Mutating an antibody Fv against a DUF3006 domain-containing protein

The site on this DUF3006 domain-containing protein mixes acidic side chains with hydrophobic ones across strands, loops and a short helix. A binder has to cover the nonpolar surface while finding partners for the carboxylates and backbone groups it shields from water. All structures and outcomes here are computed predictions, and none comes from an assay.

Target sequence: MLPDGTYTAIVDRIEDGIATLEVDTEDGLSALDIETAELPAEAQTADVVLEITVTDSALADVTPEPEETADRASEAQRRFDRLSKRPPQDDDT

Starting Fv: VH: QVQLQESGPGLVKPSETLSLTCTVSGSSLTSGGWHWVRQPPGKGLEGLGVIYGDGSTYYNSALMSRVTISKDNSKSQVSLKMSSLTAADTAVYYCARGFAITGMAVWGQGTTVTVSS VL: DIQMTQSPSSLSASLGDRVTISCSASQGINKHLNWYQQKPDGTVKLLIYYASNLASGVPSRFSGSGSGTDYTLTISSLQPEDIATYYCQQSRSSPRTFGGGTKLEIK

Modelled complex:
């Protein structure tokens, strides 16, 4: 059970009407299962970034974060591009 | 601090259509499950159905021909319509919000509906 | 729809007694079972979710257990404020369905 608060989560996978969320907590990553229909319609895809709110020890709200979703996708693409091209020298930044 | 409040007519006639509204504050309607539950006098709680954040609906199979649940995300309103009323539909009607994993954690106060000539 | 059978339908007990209420589902619900308390004024609140987790602010004298089709709510030492009607409810499938309720009275 997650403590009350606001968390960043990512839709890890969706199977058989269940979405598994990977929730970023101070103690590391936690898994949370939710019914897919309980997610916003635009968030029913793997790798969508969410803000989740826990209030009174219960899940209270789930909101997509489209800028964070796009940032995550861009970061993954840049990492893939670097590995595919294998520059002779590592990036210095 | 999610709050739910039911509103609608207290007295309706048999054969007519009941229309109730659940007004939601402190949360968007785009996630979770938004439920209608009723309780006839002296009887237990009976789930009528749910509209989920993605707009999908599921209804109590005994009532599904008469019940429609809808929502307006921009007005933060969840609606119940029930057609072909009889005296057996006299009840307190509640709305509730929940996620499957943590149950219906937030309830409205309920609104009483009497079906009588 | 999954049918929920709750027993007993009413119960009278003394202060300090251990009280147990049973709930049975028509099919396995894999601990997707919640308990609610309805006070005499009609107010409904969540007590226990996912068979055994206490909701926020619920006293520790309340506990839940069970698996598969059979679930139990226990009050370890009955208090005056526990006068209420208790309902189980499955959240394994849609629509959610409730048990018939248990009206708890104090002798």
């Amino acid at each position: 059970m997650l403590p009350d608060g606001t968390y960043t989560a990512i839709v890890d996978r969706i199977e058989d009407g269940i979405a598994t969320l990977e929730v970023d907590t101070e103690d590391g990553l936690s898994a949370l299962d939710i019914e897919t229909a309980e997610l916003p319609a635009e968030a029913q895809t793997a790798d969508v970034v969410l803000e989740i709110t826990v209030t009174d020890s219960a899940l209270a709200d789930v909101t997509p974060e489209p800028e964070e979703t796009a940032d995550r996708a861009s970061e993954a693409q840049r990492r893939f591009d670097r590995l595919s091209k294998r520059p002779p020298q590592d990036d210095d930044t | 601090q999610v709050q739910l409040q039911e509103s609608g007519p207290g007295l309706v006639k048999p054969s007519e259509t009941l229309s109730l509204t659940c007004t939601v504050s402190g949360s968007s309607l785009t996630s979770g499950g938004w439920h209608w539950v009723r309780q006839p006098p002296g009887k237990g709680l009976e789930g009528l159905g749910v509209i989920y954040g993605d707009g999908s609906t599921y209804y109590n199979s005994a009532l599904m021909s008469r019940v429609t649940i809808s929502k307006d995300n921009s007005k933060s309103q969840v609606s119940l319509k029930m057609s072909s009323l009889t005296a057996a539909d006299t009840a307190v009607y509640y709305c509730a919000r929940g996620f499957a994993i943590t149950g219906m954690a937030v309830w409205g106060q309920g609104t009483t509906v009497t079906v009588s000539s | 729809d999954i049918q929920m059978t709750q027993s007993p339908s009413s119960l009278s007990a003394s202060l300090g007694d251990r009280v147990t209420i049973s709930c049975s589902a028509s099919q396995g619900i894999n601990k997707h079972l919640n308990w609610y308390q309805q006070k005499p004024d009609g107010t409904v609140k969540l007590l226990i979710y996912y068979a055994s987790n206490l909701a926020s602010g619920v006293p520790s004298r309340f506990s839940g257990s069970g698996s598969g089709t059979d679930y139990t709510l226990t009050i370890s030492s009955l208090q005056p404020e526990d006068i209420a009607t208790y309902y189980c409810q499955q959240s394994r499938s849609s629509p959610r369905t409730f048990g018939g309720g248990t009206k708890l009275e104090i002798k």

Numbering runs sequentially along each chain, not by an antibody scheme. Binder residues carry VH or VL, and all others belong to the target. Each trial is built on and compared with the reference, the best design so far, which at first is the starting Fv.

Trial 1. The mutations are VH Y52W and VH R97S. In CDR-H2, VH Y52 hydrogen-bonds to E35 and rests against A37 and E38, while VH R97 in CDR-H3 touches A60 and bonds to its backbone. The variant ranks far lower, and no reliable binding mode emerges. Tryptophan lacks the phenolic hydroxyl and serine lacks arginine's reach, so either could cost a hydrogen bond.

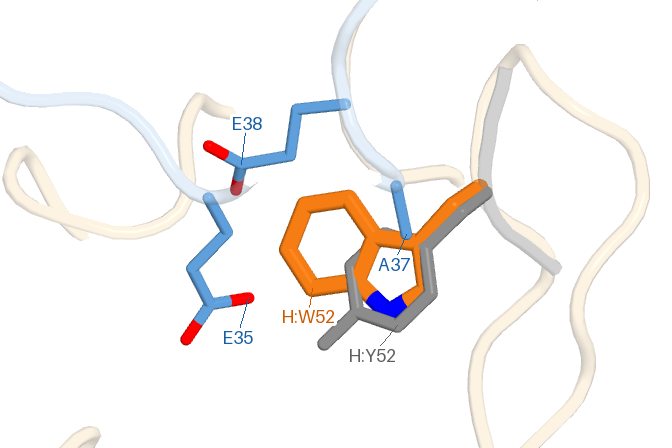
VH Y52W is overlaid on the reference pose near E35, A37 and E38, with the old side chain gray, the new one orange and target residues blue. These views use one predicted model apiece and draw its polar contacts as dashes; only those that persist from model to model count as bonds in the text.

Trial 2. VH T30V alters a CDR-H1 residue that grazes E38, L39 and P40, and VH Y52I replaces the partner of E35. The pair is predicted to be very harmful. The model cannot place the Fv with confidence. Both mutations remove a hydroxyl, and isoleucine's inability to bond to E35 is a plausible cause.

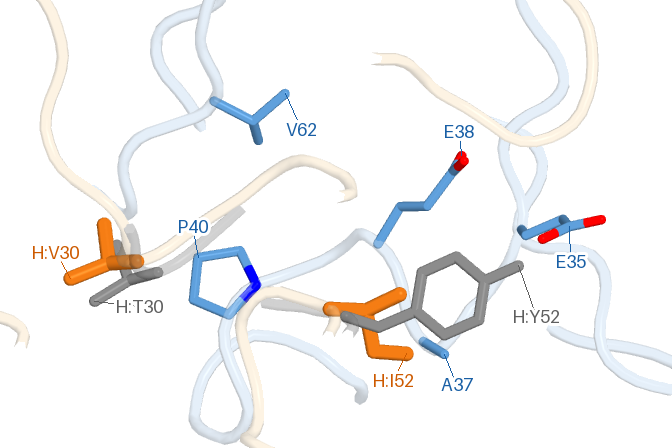
VH Y52I and VH T30V are overlaid on the reference pose with E35, A37, E38, P40 and V62.

Trial 3. VH G33H adds a ring where glycine only brushes E38, and VH Y52L changes the tyrosine lying against that same glutamate. This design ranks much lower, with an uncertain pose. Histidine may crowd E38, and leucine offers E35 no hydrogen bond.

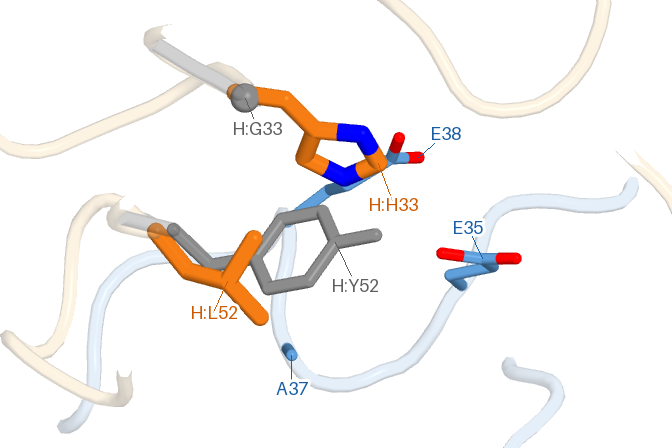
VH Y52L and VH G33H appear on the reference pose beside E35, A37 and E38.

Trial 4. VH Y52W, at the E35 contact, is combined with VH F99N in CDR-H3, where phenylalanine lies against I34, E38, L59, A60 and V62. The prediction is strongly harmful, and the complex is poorly defined. A small polar amide probably covers this largely hydrophobic patch badly, though the tryptophan could also be responsible.

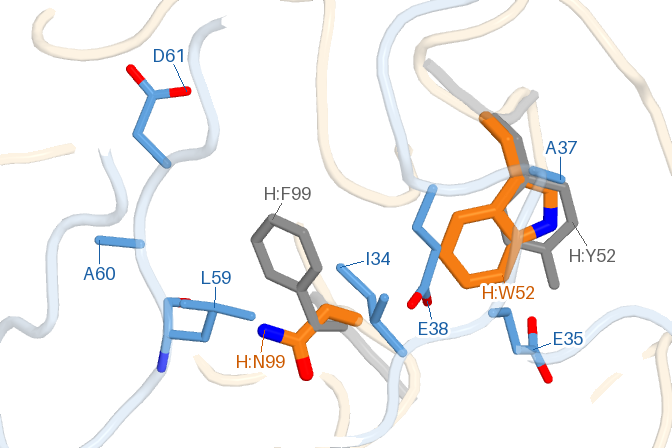
VH F99N and VH Y52W are superimposed on the reference pose among I34, E35, A37, E38, L59, A60 and D61.

Trial 5. VH D54Y accompanies VH F99L at the hydrophobic patch. VH D54 pairs backbone to backbone with A37, touches A37, A41 and Q44, and hydrogen-bonds to Q44. The design falls far below the reference in rank and has no dependable pose. Tyrosine may be too bulky for the aspartate's place, and leucine lacks phenylalanine's broad, flat face.

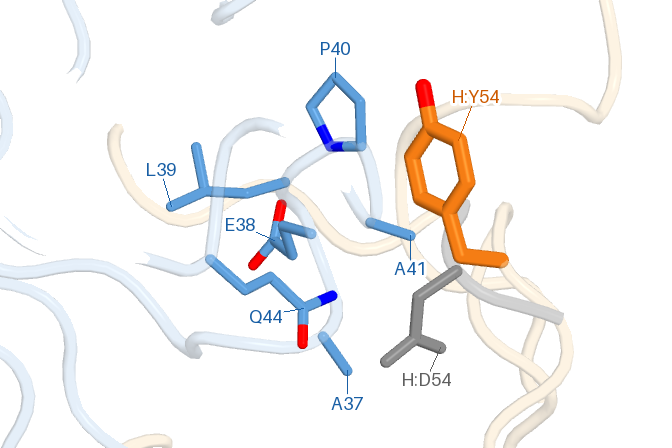
VH D54Y is shown with A37, E38, L39, P40, A41 and Q44.

Trial 6. The mutations are VH A100G and, in CDR-L2, VL S56Y. VH A100 touches E35 and bonds to E38 through its backbone, and VL S56 sits against D56. The pair is predicted to be helpful and becomes the reference. Glycine keeps the E38 bond but gives up the E35 contact, while tyrosine still touches D56. A more flexible loop or wider coverage of D56 might help, but the contacts show no clear reason.

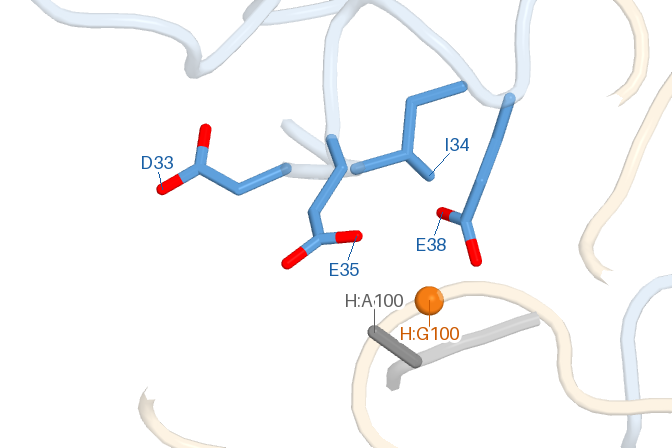
VH A100G is shown beside D33, I34, E35 and E38.

Trial 7. VH G98R replaces a glycine in faint contact with E38. VH F99L replaces the ring that now touches E38, L59, A60, D61 and V62. Together they rank far lower. The arginine forms salt bridges with E35 and E38, and the leucine gains I34 but loses E38. VH S31 also loses its hydrogen bond to D61. The new charge pairs apparently fail to make up for disturbed packing or lost glycine flexibility.

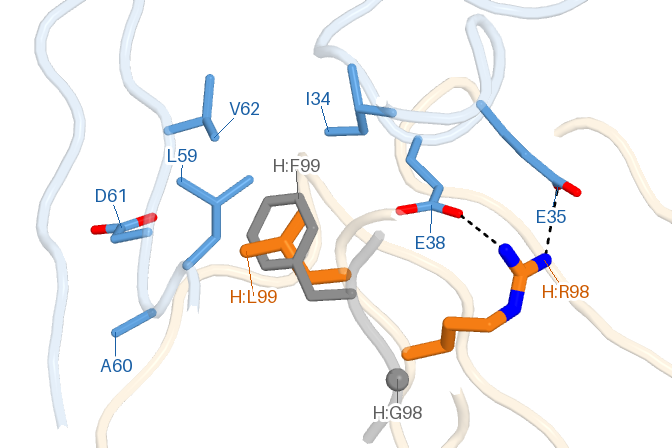
VH F99L and VH G98R are shown with I34, E35, E38, L59, A60, D61 and V62.

Trial 8. VH Y52W is paired with VH G100T. The tyrosine contacts E35, A37 and E38, and the glycine's backbone bonds to E38. A large drop in rank follows, with no trustworthy pose. Branched threonine could strain the loop, but tryptophan has accompanied similar losses with other partners, so the threonine need not be at fault.

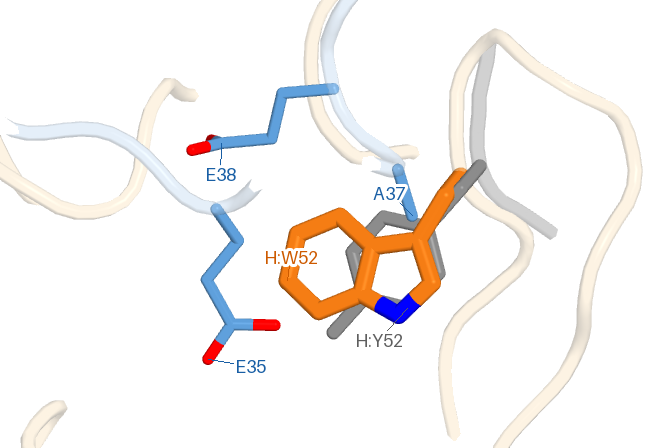
VH Y52W is shown next to E35, A37 and E38.

Trial 9. VH D54N changes the partner of A37 and Q44, and VH F99V changes the ring over L59, A60 and V62. The combination is predicted to be very harmful, leaving the binding mode unresolved. Asparagine keeps aspartate's size and can still hydrogen-bond, so valine's short reach seems the likelier problem.

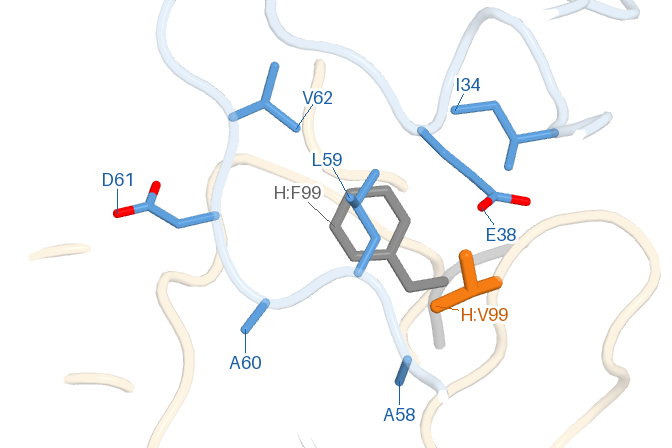
VH F99V is shown among I34, E38, A58, L59, A60, D61 and V62.

Trial 10. VH F99Y adds a hydroxyl to the ring on the hydrophobic patch, and VL S94D alters a CDR-L3 serine at the edge of E35. The variant ranks much lower and cannot be positioned reliably. The hydroxyl may be buried without a partner, or the aspartate may repel E35.

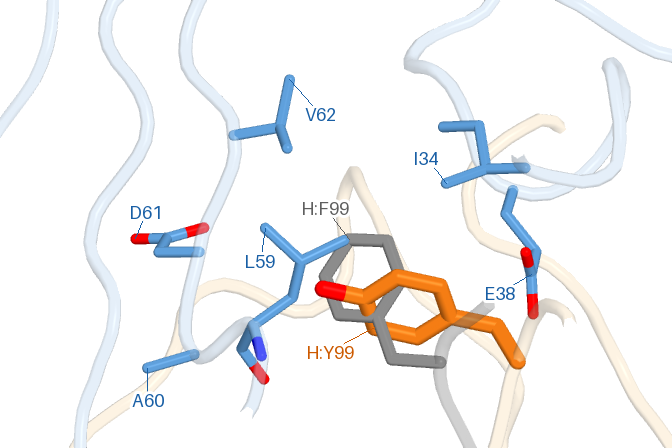
VH F99Y is overlaid on the reference pose with I34, E38, L59, A60, D61 and V62.

Trial 11. VH Y52E and VH G100Q change the residues that hydrogen-bond to E35 and E38, respectively. These mutations are predicted to be strongly harmful, and no convincing complex forms in the model. A carboxylate facing target glutamates is probably repelled, and glutamine may need more room than the loop has.

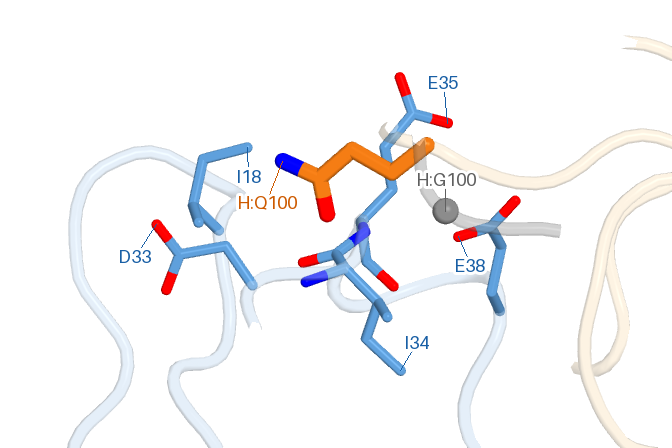
VH G100Q is placed on the reference pose near I18, D33, I34, E35 and E38.

Trial 12. The mutations are VH W34F in CDR-H1 and VL R92H in CDR-L3, where neither original residue keeps a steady contact with the target. The variant ranks higher and takes over as the reference. The phenylalanine stays out of contact, the histidine grazes E35, and VH T102 now touches M1. These small shifts do not explain the gain, which may come indirectly from how the loops sit.

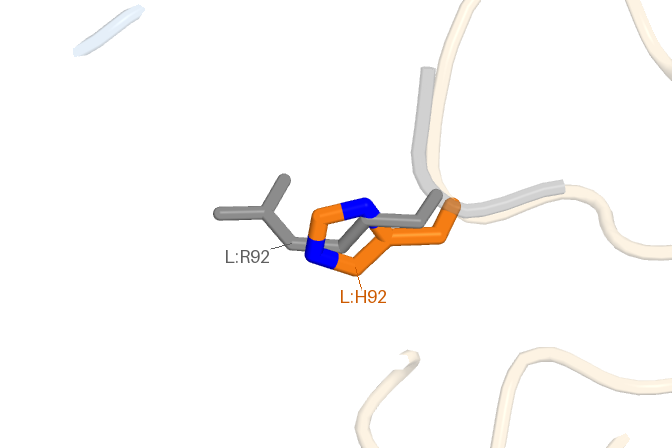
VL R92H is shown with no target residue close enough to draw.

Trial 13. VH D54I replaces the residue bonded to A37 and Q44, and VH F99K replaces the ring on the hydrophobic patch. The result ranks far lower, with its pose in doubt. Isoleucine's side chain cannot bond to Q44, and lysine would bring a charge onto mostly nonpolar surface.

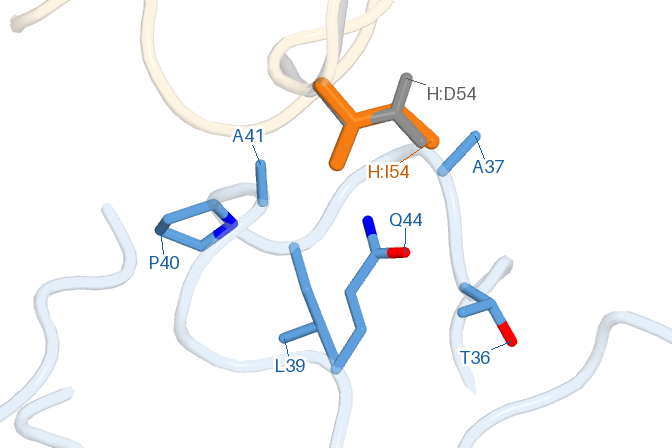
VH D54I is overlaid on the reference pose beside T36, A37, L39, P40, A41 and Q44.

Trial 14. VH S31T joins VH D54Y at the A37 and Q44 contact. VH S31 nestles against P40 and V62 and hydrogen-bonds to D61 and the V62 backbone. The predicted effect is very harmful, and the placement of the Fv is uncertain. Threonine keeps the hydroxyl, but its methyl may not fit, and tyrosine may again be too large.

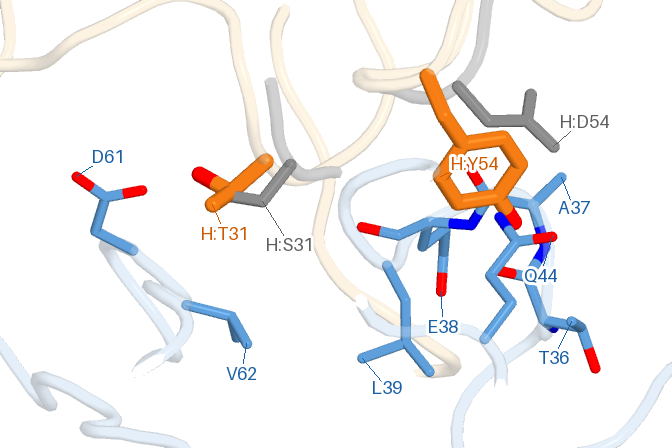
VH D54Y and VH S31T appear on the reference pose with T36, A37, E38, L39, Q44, D61 and V62.

Trial 15. VH G100S changes the glycine whose backbone bonds to E38, and VL Y56K changes the tyrosine against D56. The pair is predicted to be helpful and is carried forward. Serine keeps the backbone bond, adds a side-chain hydrogen bond to E38 and touches E35, while lysine forms a salt bridge with D56. Nearby, the VH S28 backbone gains a bond to D61, and VH S27 loses one to the A60 backbone. Both new side chains complement target carboxylates, so either or both may account for the gain.

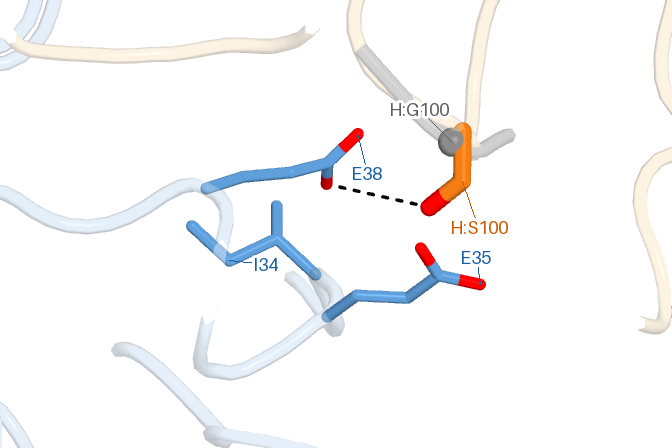
VH G100S is shown beside I34, E35 and E38.

The design from trial 15 is the best overall. It ranks far higher than the start and has a confidently predicted interface, carrying VH W34F, VH A100S, VL S56K and VL R92H.

Final Fv: VH: QVQLQESGPGLVKPSETLSLTCTVSGSSLTSGGFHWVRQPPGKGLEGLGVIYGDGSTYYNSALMSRVTISKDNSKSQVSLKMSSLTAADTAVYYCARGFSITGMAVWGQGTTVTVSS VL: DIQMTQSPSSLSASLGDRVTISCSASQGINKHLNWYQQKPDGTVKLLIYYASNLAKGVPSRFSGSGSGTDYTLTISSLQPEDIATYYCQQSHSSPRTFGGGTKLEIK

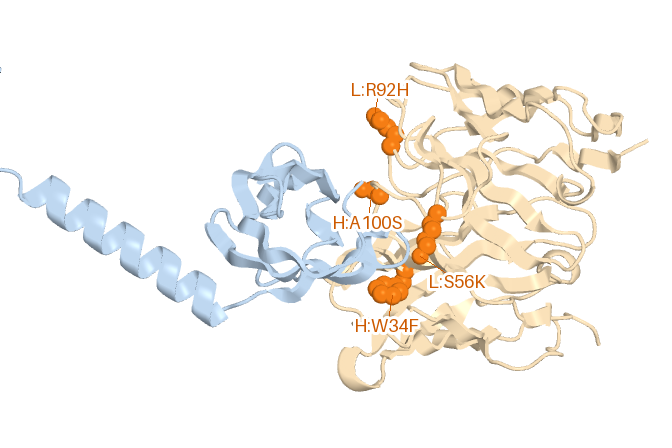
The final complex is shown with the target pale blue, the binder pale orange and the side chains that differ from the start as orange spheres.

The predictions favor keeping the core of the interface intact: tyrosine at VH 52 for E35, A37 and E38, aspartate at VH 54 for A37 and Q44, and phenylalanine at VH 99 for the patch around I34, L59, A60 and V62. Every variant that changes one of these ranks far lower, although each also carries a second mutation. Around this core, the modelled interface uses serine at VH 31 for D61 and V62, glycines at VH 32 and VH 53 for backbone bonds to the helix, and arginine at VH 97 for the A60 backbone.

For the acidic residues, the predictions favor a small hydrogen-bond donor at VH 100 beside E38 and a lysine at VL 56 opposite D56, alongside the existing VL R96 salt bridge to E35. They argue against placing carboxylates near E35 and E38, adding bulk at VH 33 or VH 54, and counting on extra salt bridges to offset changes to the central packing.